# Mutating a minibinder against a YbgC/FadM family thioesterase

The target is a YbgC/FadM family acyl-CoA thioesterase from a Myxococcales bacterium.

Target sequence: MSGAFRSRRSSHAVRVRYADTDQAAVVHHAAYLAFLEAARIEHFRAHGFDYAAFEAATRTGLPVVELRVRYRSPARFDDALEVETSTAAVTRFSMWIEGTVRRGHVVLVESKVRLACVDMGTERPSRLPRELLDACLEPGWEL

Starting binder sequence: MEFDRAVLEVPKLGGVSLDIDVANRVMTVTIDDESAEFPLAGDDIEVHIKRDKERGTATVLVGSS

Predicted starting complex, target first:
């Protein structure tokens, strides 16, 4: 069940370091997942959702349960990247987060991840917290 | 784009790792201690991973061109 909403959007700057690259100074494919995850956490934080504090206080997590990623072109050491994050879809129990890694106007990597809200002790579904939705969606959203 | 498919036994939440052997043109997708290898036809690569908690599995699709 999806509702009416407009996603907030955020951009997170990354400077590629040697630690992010393989033998040819080309960013290895797993590093993009880390860039996307870091950007997602900052996306939540930008409008007041501290994921680490939430998880610790509530024992409710947002594990990734589905991932789609398209690697179109590589980044290299010292590239200046922008990681854009937004919400593509929402239900009561899960959300799709869209992430895009760009170098200037060139899209290098596109991704979508589905986060499921789960009680970490029981592993049962939990409703997405309102605070998370407020952080990711423009005011006036309905589910 | 044509996708190759593997099903991995993954009882718990785990980390995802993607490694490419450039010389042999193979991508290895690892989730926890389970992995599968996928041939790469090109550098335009798409990966789908979906977990089935009830079965304790993850389905991995890899396509390339």

All structures and mutation effects described here came from computer predictions, and none was measured.

## Trial 1: A23K

A23K left predicted affinity essentially unchanged. Position 23 lies in the binder's second strand, where neither the small alanine nor the long, positively charged lysine made a lasting contact with the target. The starting design remained the incumbent, the best design so far.

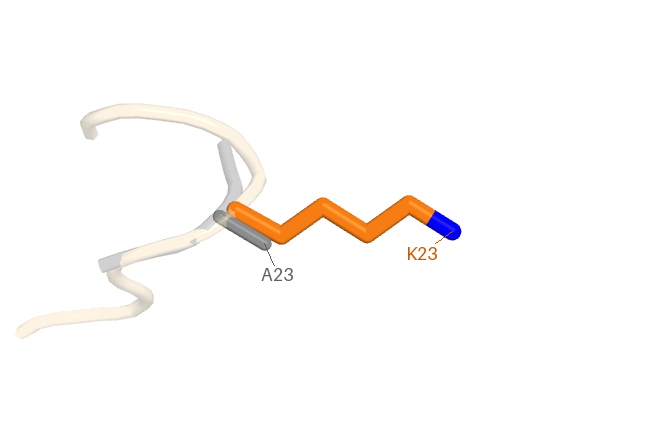
A23K with no target residue near enough to draw; close-ups show the old side chain in gray, the new one in orange and any target residues in blue. Throughout, dashed lines are the polar contacts of just the one model drawn; the discussion ignores those that don't recur across predictions.

## Trial 2: K53R

K53R performed about as well as the incumbent in silico. The binder's loop residue K53 hydrogen-bonded to the backbone of target E123, and arginine did the same. Both side chains are long, positive hydrogen-bond donors, which probably made them interchangeable here. The mutation was not kept.

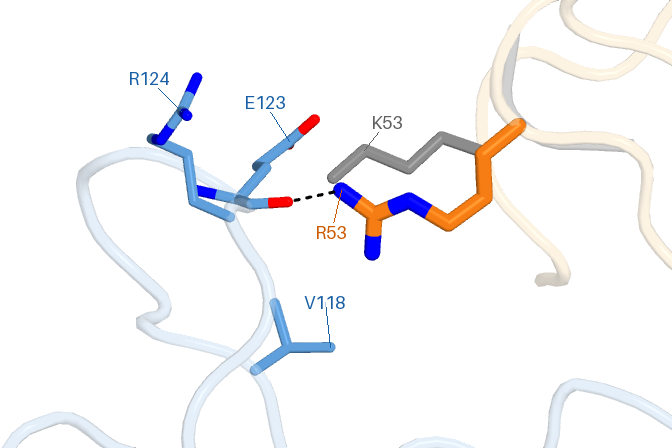
K53R beside target V118, E123 and R124.

## Trial 3: M27N+I45M+I49Y

M27N+I45M+I49Y was expected to hurt binding severely and was discarded. In the incumbent, binder M27 rested against target H29. I45 and I49, in the binder's fifth strand, met target Y71 and L67 respectively, through both backbone hydrogen bonds and side-chain packing.

The variant could not be placed reliably on the target. A polar asparagine, a flexible methionine or a bulky tyrosine might each have disturbed the packing, but their effects could not be separated.

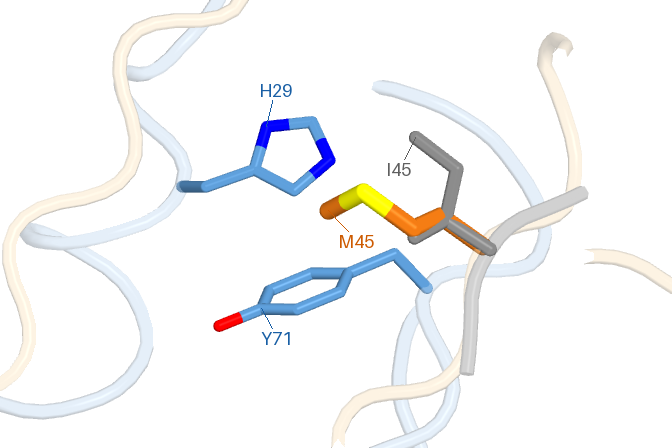
I45M beside target H29 and Y71.

## Trial 4: I45D+H48Y+I49R

Predicted affinity fell sharply with I45D+H48Y+I49R, so the incumbent stayed. The mutations replaced the isoleucines lying against target Y71 and L67 with charged residues, and enlarged the side chain that met target R68. No dependable binding arrangement emerged. Burying charge against nonpolar surfaces is costly and offers a plausible explanation, though no single mutation could be blamed.

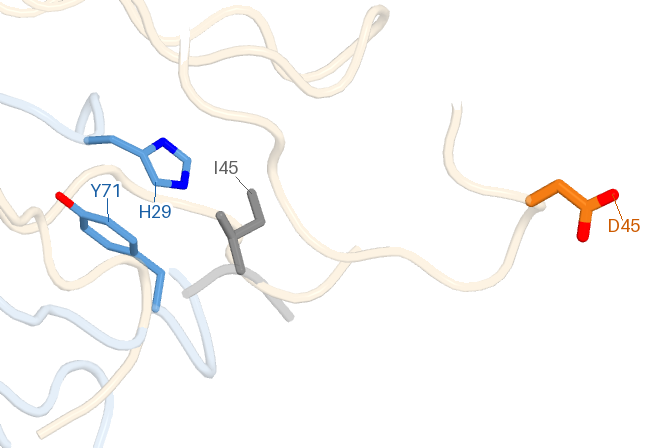
I45D near target H29 and Y71, with the variant superimposed on the earlier design's pose.

## Trial 5: D43T

D43T made no appreciable difference in silico and was not adopted. The aspartate, in a binder loop, only grazed target Y71, and threonine brushed Y71 and R72 just as lightly. The negative charge at this peripheral position appeared to be dispensable.

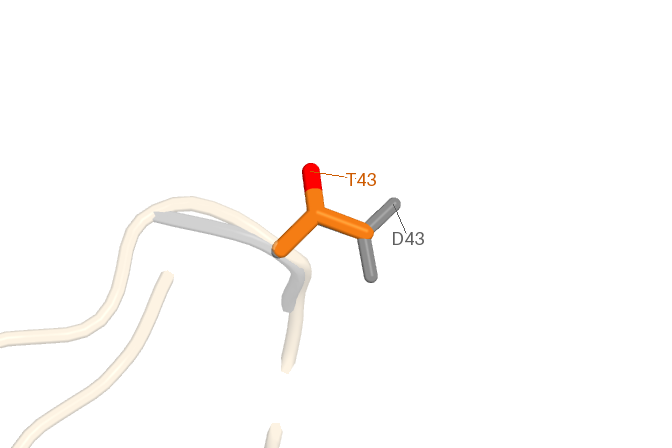
D43T, with no target residue close enough to show.

## Trial 6: D43F+I49M+R51F

With D43F+I49M+R51F, predicted affinity held roughly level, and the incumbent was retained. On the binder, F43 stayed at the fringe of target Y71, while M49 preserved both the backbone hydrogen bond and the packing with target L67. F51 kept the backbone bond to target V65 but lost arginine's side-chain contact. Elsewhere, binder K53 gained a salt bridge to target E123.

Backbone bonds between strands can survive side-chain changes, and methionine retained the nonpolar character of position 49, which may explain the tolerance.

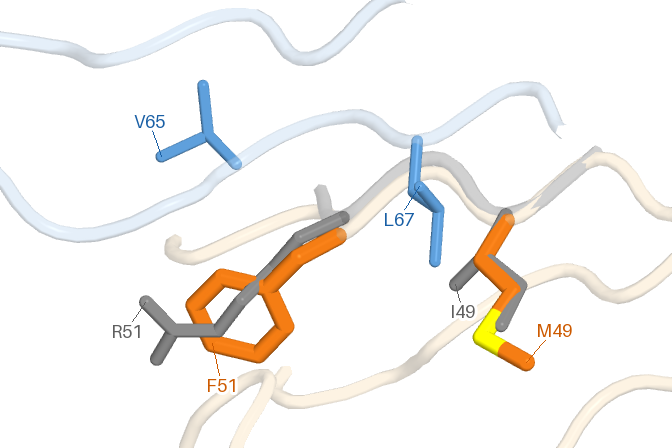
I49M and R51F beside target V65 and L67.

## Trial 7: L18I+E46L+K50V

L18I+E46L+K50V was expected neither to help nor to hurt, and was set aside. In the binder's second strand, L18 had contacted target H29, L33 and Y71. Isoleucine kept only L33 and added a backbone hydrogen bond to target A30. In the fifth strand, L46 still lay against target R70 but could not form glutamate's salt bridge, and V50 still met target E66.

Binder H48 also gained a hydrogen bond to target E66, while binder M27 lost its packing with target H29. Gains and losses may have cancelled.

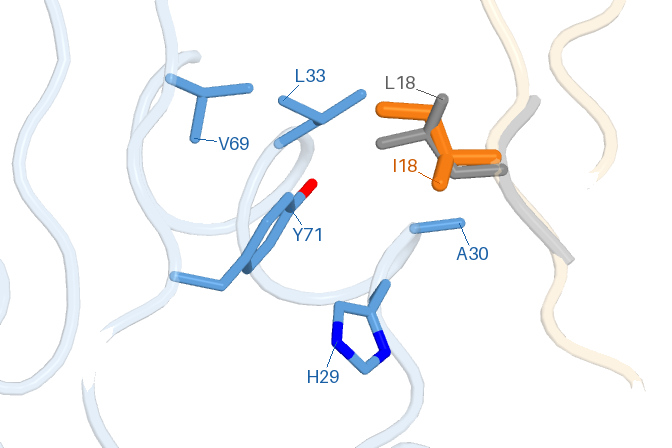
L18I among target H29, A30, L33, V69 and Y71.

## Trial 8: A6S+S17T+A23K

A6S+S17T+A23K outperformed the incumbent in silico and replaced it, carrying all three mutations forward. None of these binder positions, in the first strand, a loop and the second strand respectively, held a steady target contact before or after. Instead, binder V22 came to rest against target H29, and binder L18 gave up its packing with target H29 and Y71.

The benefit was presumably indirect, perhaps a small adjustment in how the second strand sat. A23K had been neutral alone, and no individual mutation could be credited.

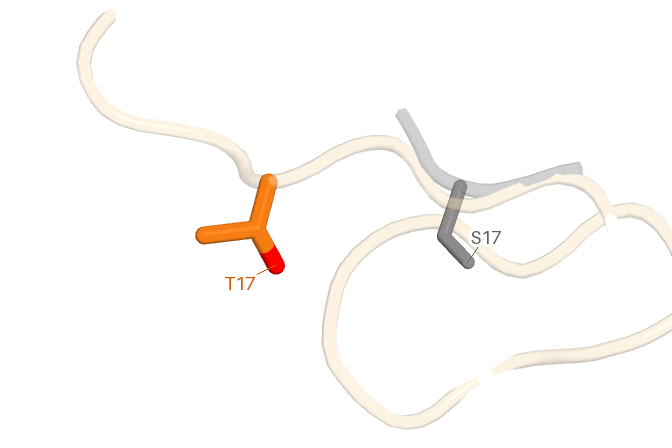
S17T, with the old binder superimposed on the new pose and no target residue within drawing range.

## Trial 9: M27S+R51F+K53E

M27S+R51F+K53E underperformed by a wide margin in silico and was rejected. Binder K53 had engaged target E123 through a salt bridge, packing and a hydrogen bond to its backbone, all of which vanished with glutamate. S27 lost methionine's now slight contact with target H29, whereas F51 retained the backbone bond and packing with target V65. The binder shifted, and its E46 and V47 no longer lay against target R70 and V69.

Charge reversal beside the acidic E123 and the shortening of M27 were both plausible causes. R51F was less suspect, having been part of a neutral combination in trial 6.

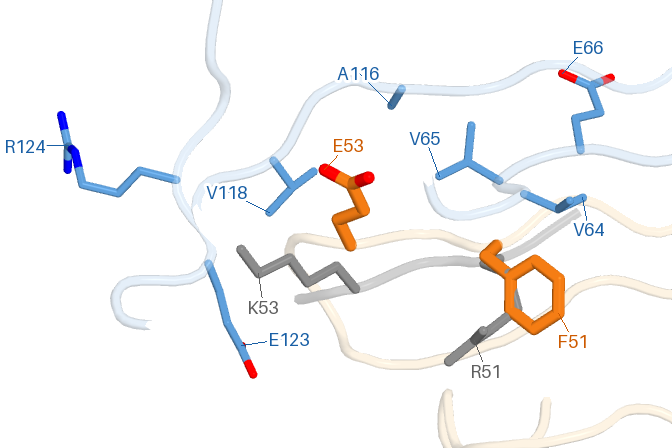
R51F and K53E near target V64, V65, E66, E123 and R124.

## Trial 10: E37S

Predicted affinity decreased with E37S, and the mutation was dropped. Neither side chain at this position in the binder's fourth strand touched the target consistently. Elsewhere, binder L13 gained contacts with target V64 and V65, and binder V16 with target L33, while binder V22 left target H29. These changes did not clearly explain the decline, but they showed that added contacts need not mean a better design.

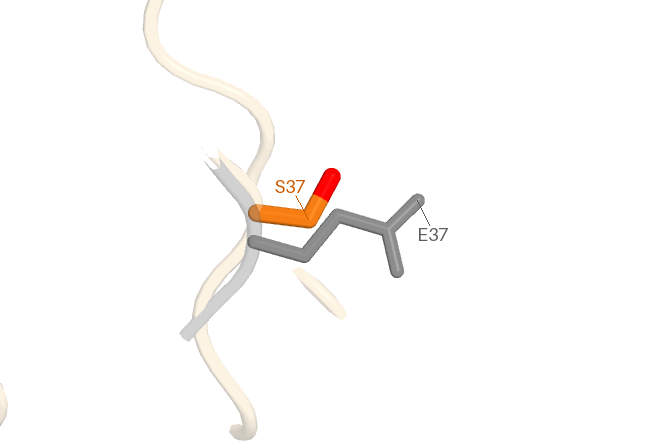
E37S, with no target residue near enough to appear.

## Trial 11: H48M

H48M was expected to hurt binding, so histidine stayed. Both side chains lay against target R68 from the binder's fifth strand. Binder L18 regained its contact with target Y71, while binder V22 lost target H29. Histidine's flat, polar ring may have suited the neighboring arginine better than a flexible, nonpolar chain did, although the local contacts did not settle this.

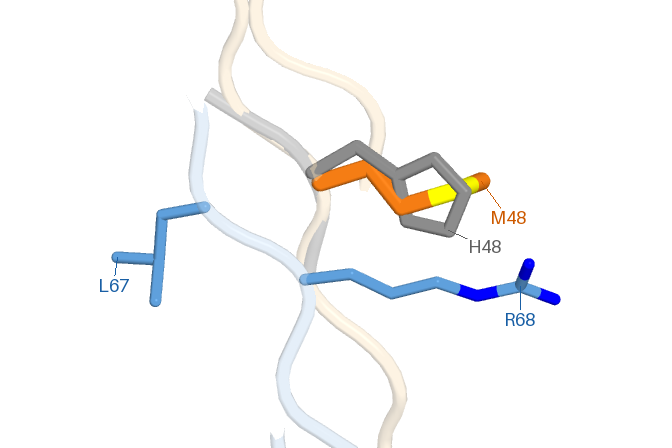
H48M beside target L67 and R68.

## Trial 12: V47E

V47E caused a large decrease in predicted affinity and was discarded. Binder V47 sat midway along the fifth strand, hydrogen-bonding to the backbone of target V69 and nestling against its side chain. With glutamate, the model found no trustworthy placement for the binder. Valine is nonpolar and favors strands, so this single mutation probably both weakened the strand and pushed a charge into a hydrophobic contact.

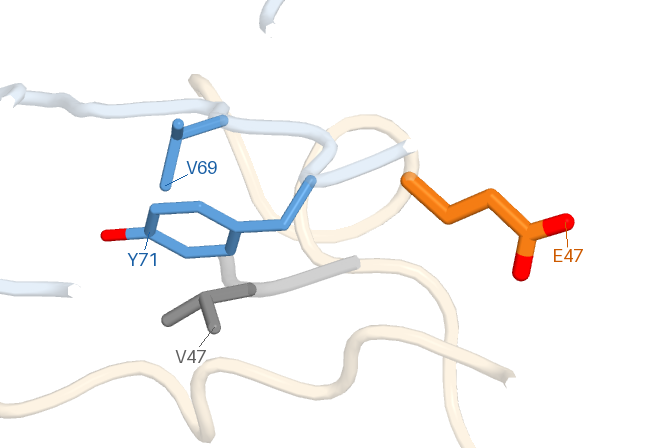
V47E near target V69 and Y71, with the variant overlaid on the earlier design's pose.

## Trial 13: M27G

M27G badly underperformed the incumbent in silico and was not kept. The methionine, in the binder's third strand, only brushed target H29, yet with glycine the binding arrangement became uncertain. So light a contact seemed insufficient to explain the loss. More likely, methionine supported the binder's own fold, which flexible glycine, lacking a side chain, could not do. Such a role would also fit the poor results of the combinations containing M27N and M27S.

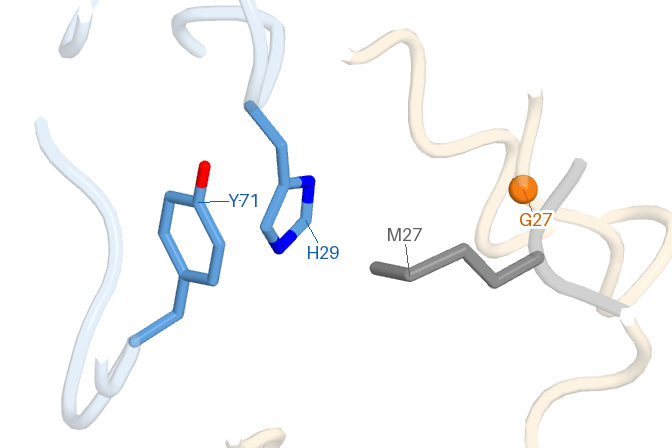
M27G near target H29 and Y71.

## Trial 14: D43S+K53R+A58V

D43S+K53R+A58V was expected to hurt greatly, leaving the incumbent in place. Binder R53 lost all of lysine's interactions with target E123 and merely skimmed target P63. S43 remained marginal beside target Y71, and position 58, in the binder's sixth strand, had no steady target contact as alanine or valine. The binder moved, its H48 meeting target E66 and its V22 leaving target H29.

K53R alone had been neutral in the starting design, so arginine was not inherently unsuitable. The accompanying mutations, or the changed background, may have displaced its loop.

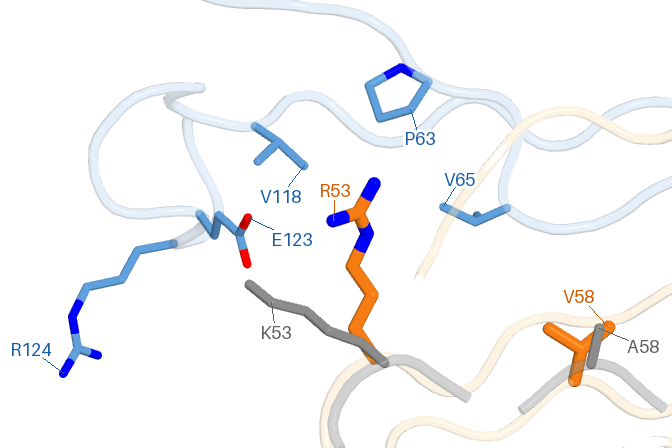
K53R and A58V near target P63, V65, V118, E123 and R124.

## Trial 15: D21E

Predicted affinity increased with D21E, and this variant became the incumbent. The mutation lengthened a side chain in the binder's second strand while preserving its charge. Neither residue made a persistent target contact, so the contacts did not explain the gain. Glutamate generally suits strands better than aspartate and may have steadied the segment between binder I20 and V22, which both faced the target.

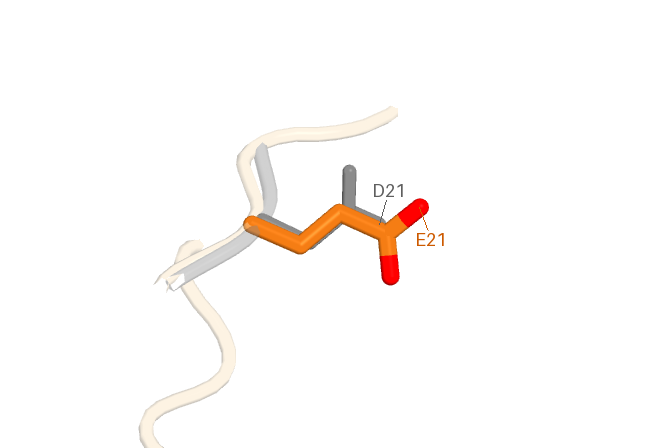
D21E, with no target residue close enough to draw.

## Trial 16: L13E+D19R+I45K

L13E+D19R+I45K underperformed in silico and was not carried forward. The binder's loop residue L13 had leaned against target E123, and glutamate put a like charge beside it. R19 lost aspartate's faint contact with target A30. K45 kept the backbone bond and packing with target Y71, and also lay against and hydrogen-bonded to target H29. Elsewhere, binder I20 lost its contact with target L33.

Repulsion near E123 may have outweighed any benefit from the lysine, whose long carbon chain apparently stood in for isoleucine. The individual effects remained unresolved.

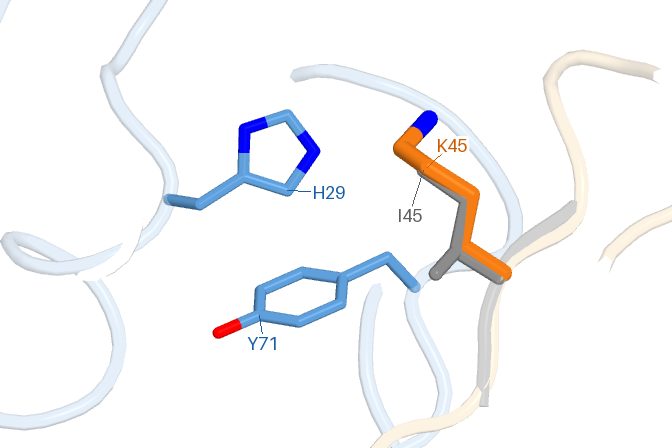
I45K beside target H29 and Y71.

## Trial 17: I49V

I49V left predicted affinity about the same, and the incumbent kept its isoleucine. Valine preserved the backbone hydrogen bond and side-chain contact with target L67. Like methionine in trial 6, it suggested that this fifth-strand binder position could accept nonpolar side chains of somewhat different sizes.

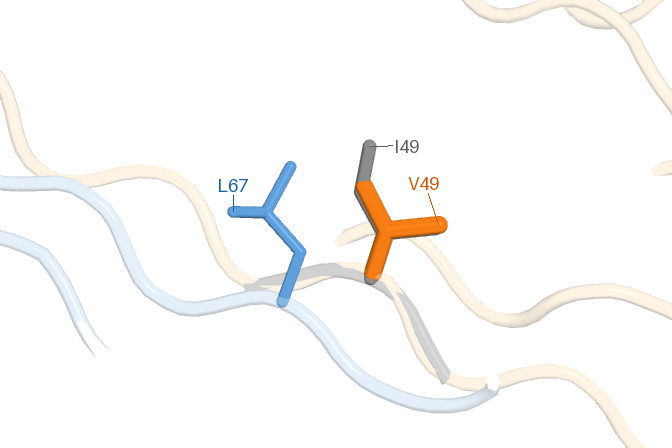
I49V beside target L67.

## The final design

The best design was the incumbent from trial 15, carrying A6S+S17T+D21E+A23K. It far outperformed the starting binder in silico, and its interface was predicted with confidence.

Final binder sequence: MEFDRSVLEVPKLGGVTLDIEVKNRVMTVTIDDESAEFPLAGDDIEVHIKRDKERGTATVLVGSS

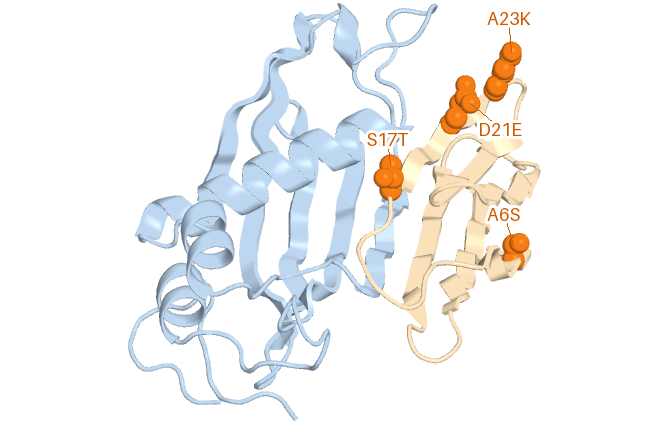
The final complex, with the target in pale blue, the binder in pale orange and side chains that differ from the start as orange spheres.

## What the predictions favor for this target

The predictions favored a binder strand paired with the target's V65 to Y71 strand. Binder I45, V47, I49 and R51 made backbone hydrogen bonds to target Y71, V69, L67 and V65, respectively. Nonpolar side chains suited the middle of this pairing: valine at 47, and isoleucine, valine or possibly methionine at 49. Charge at 47 was strongly disfavored. Isoleucine remained the best-supported choice at 45, since its replacements appeared only in unsuccessful combinations.

Polar binder residues complemented the target strand's charged side chains. D44 formed a salt bridge with target R70, while E46, H48 and K50 lay against target R70, R68 and E66. Histidine was preferred to methionine at 48.

Nonpolar binder L18, I20 and V22 covered the target's helical H29 and L33. Near target E123, the predictions favored a positive side chain at binder 53 and leucine at 13, and combinations placing glutamate at either position fared worse.

Finally, the predictions argued against trimming binder M27 or E37, despite their slight or absent target contacts. All the retained mutations also lay at positions with no steady target contact, suggesting that support for the binding strands mattered alongside the contacts themselves.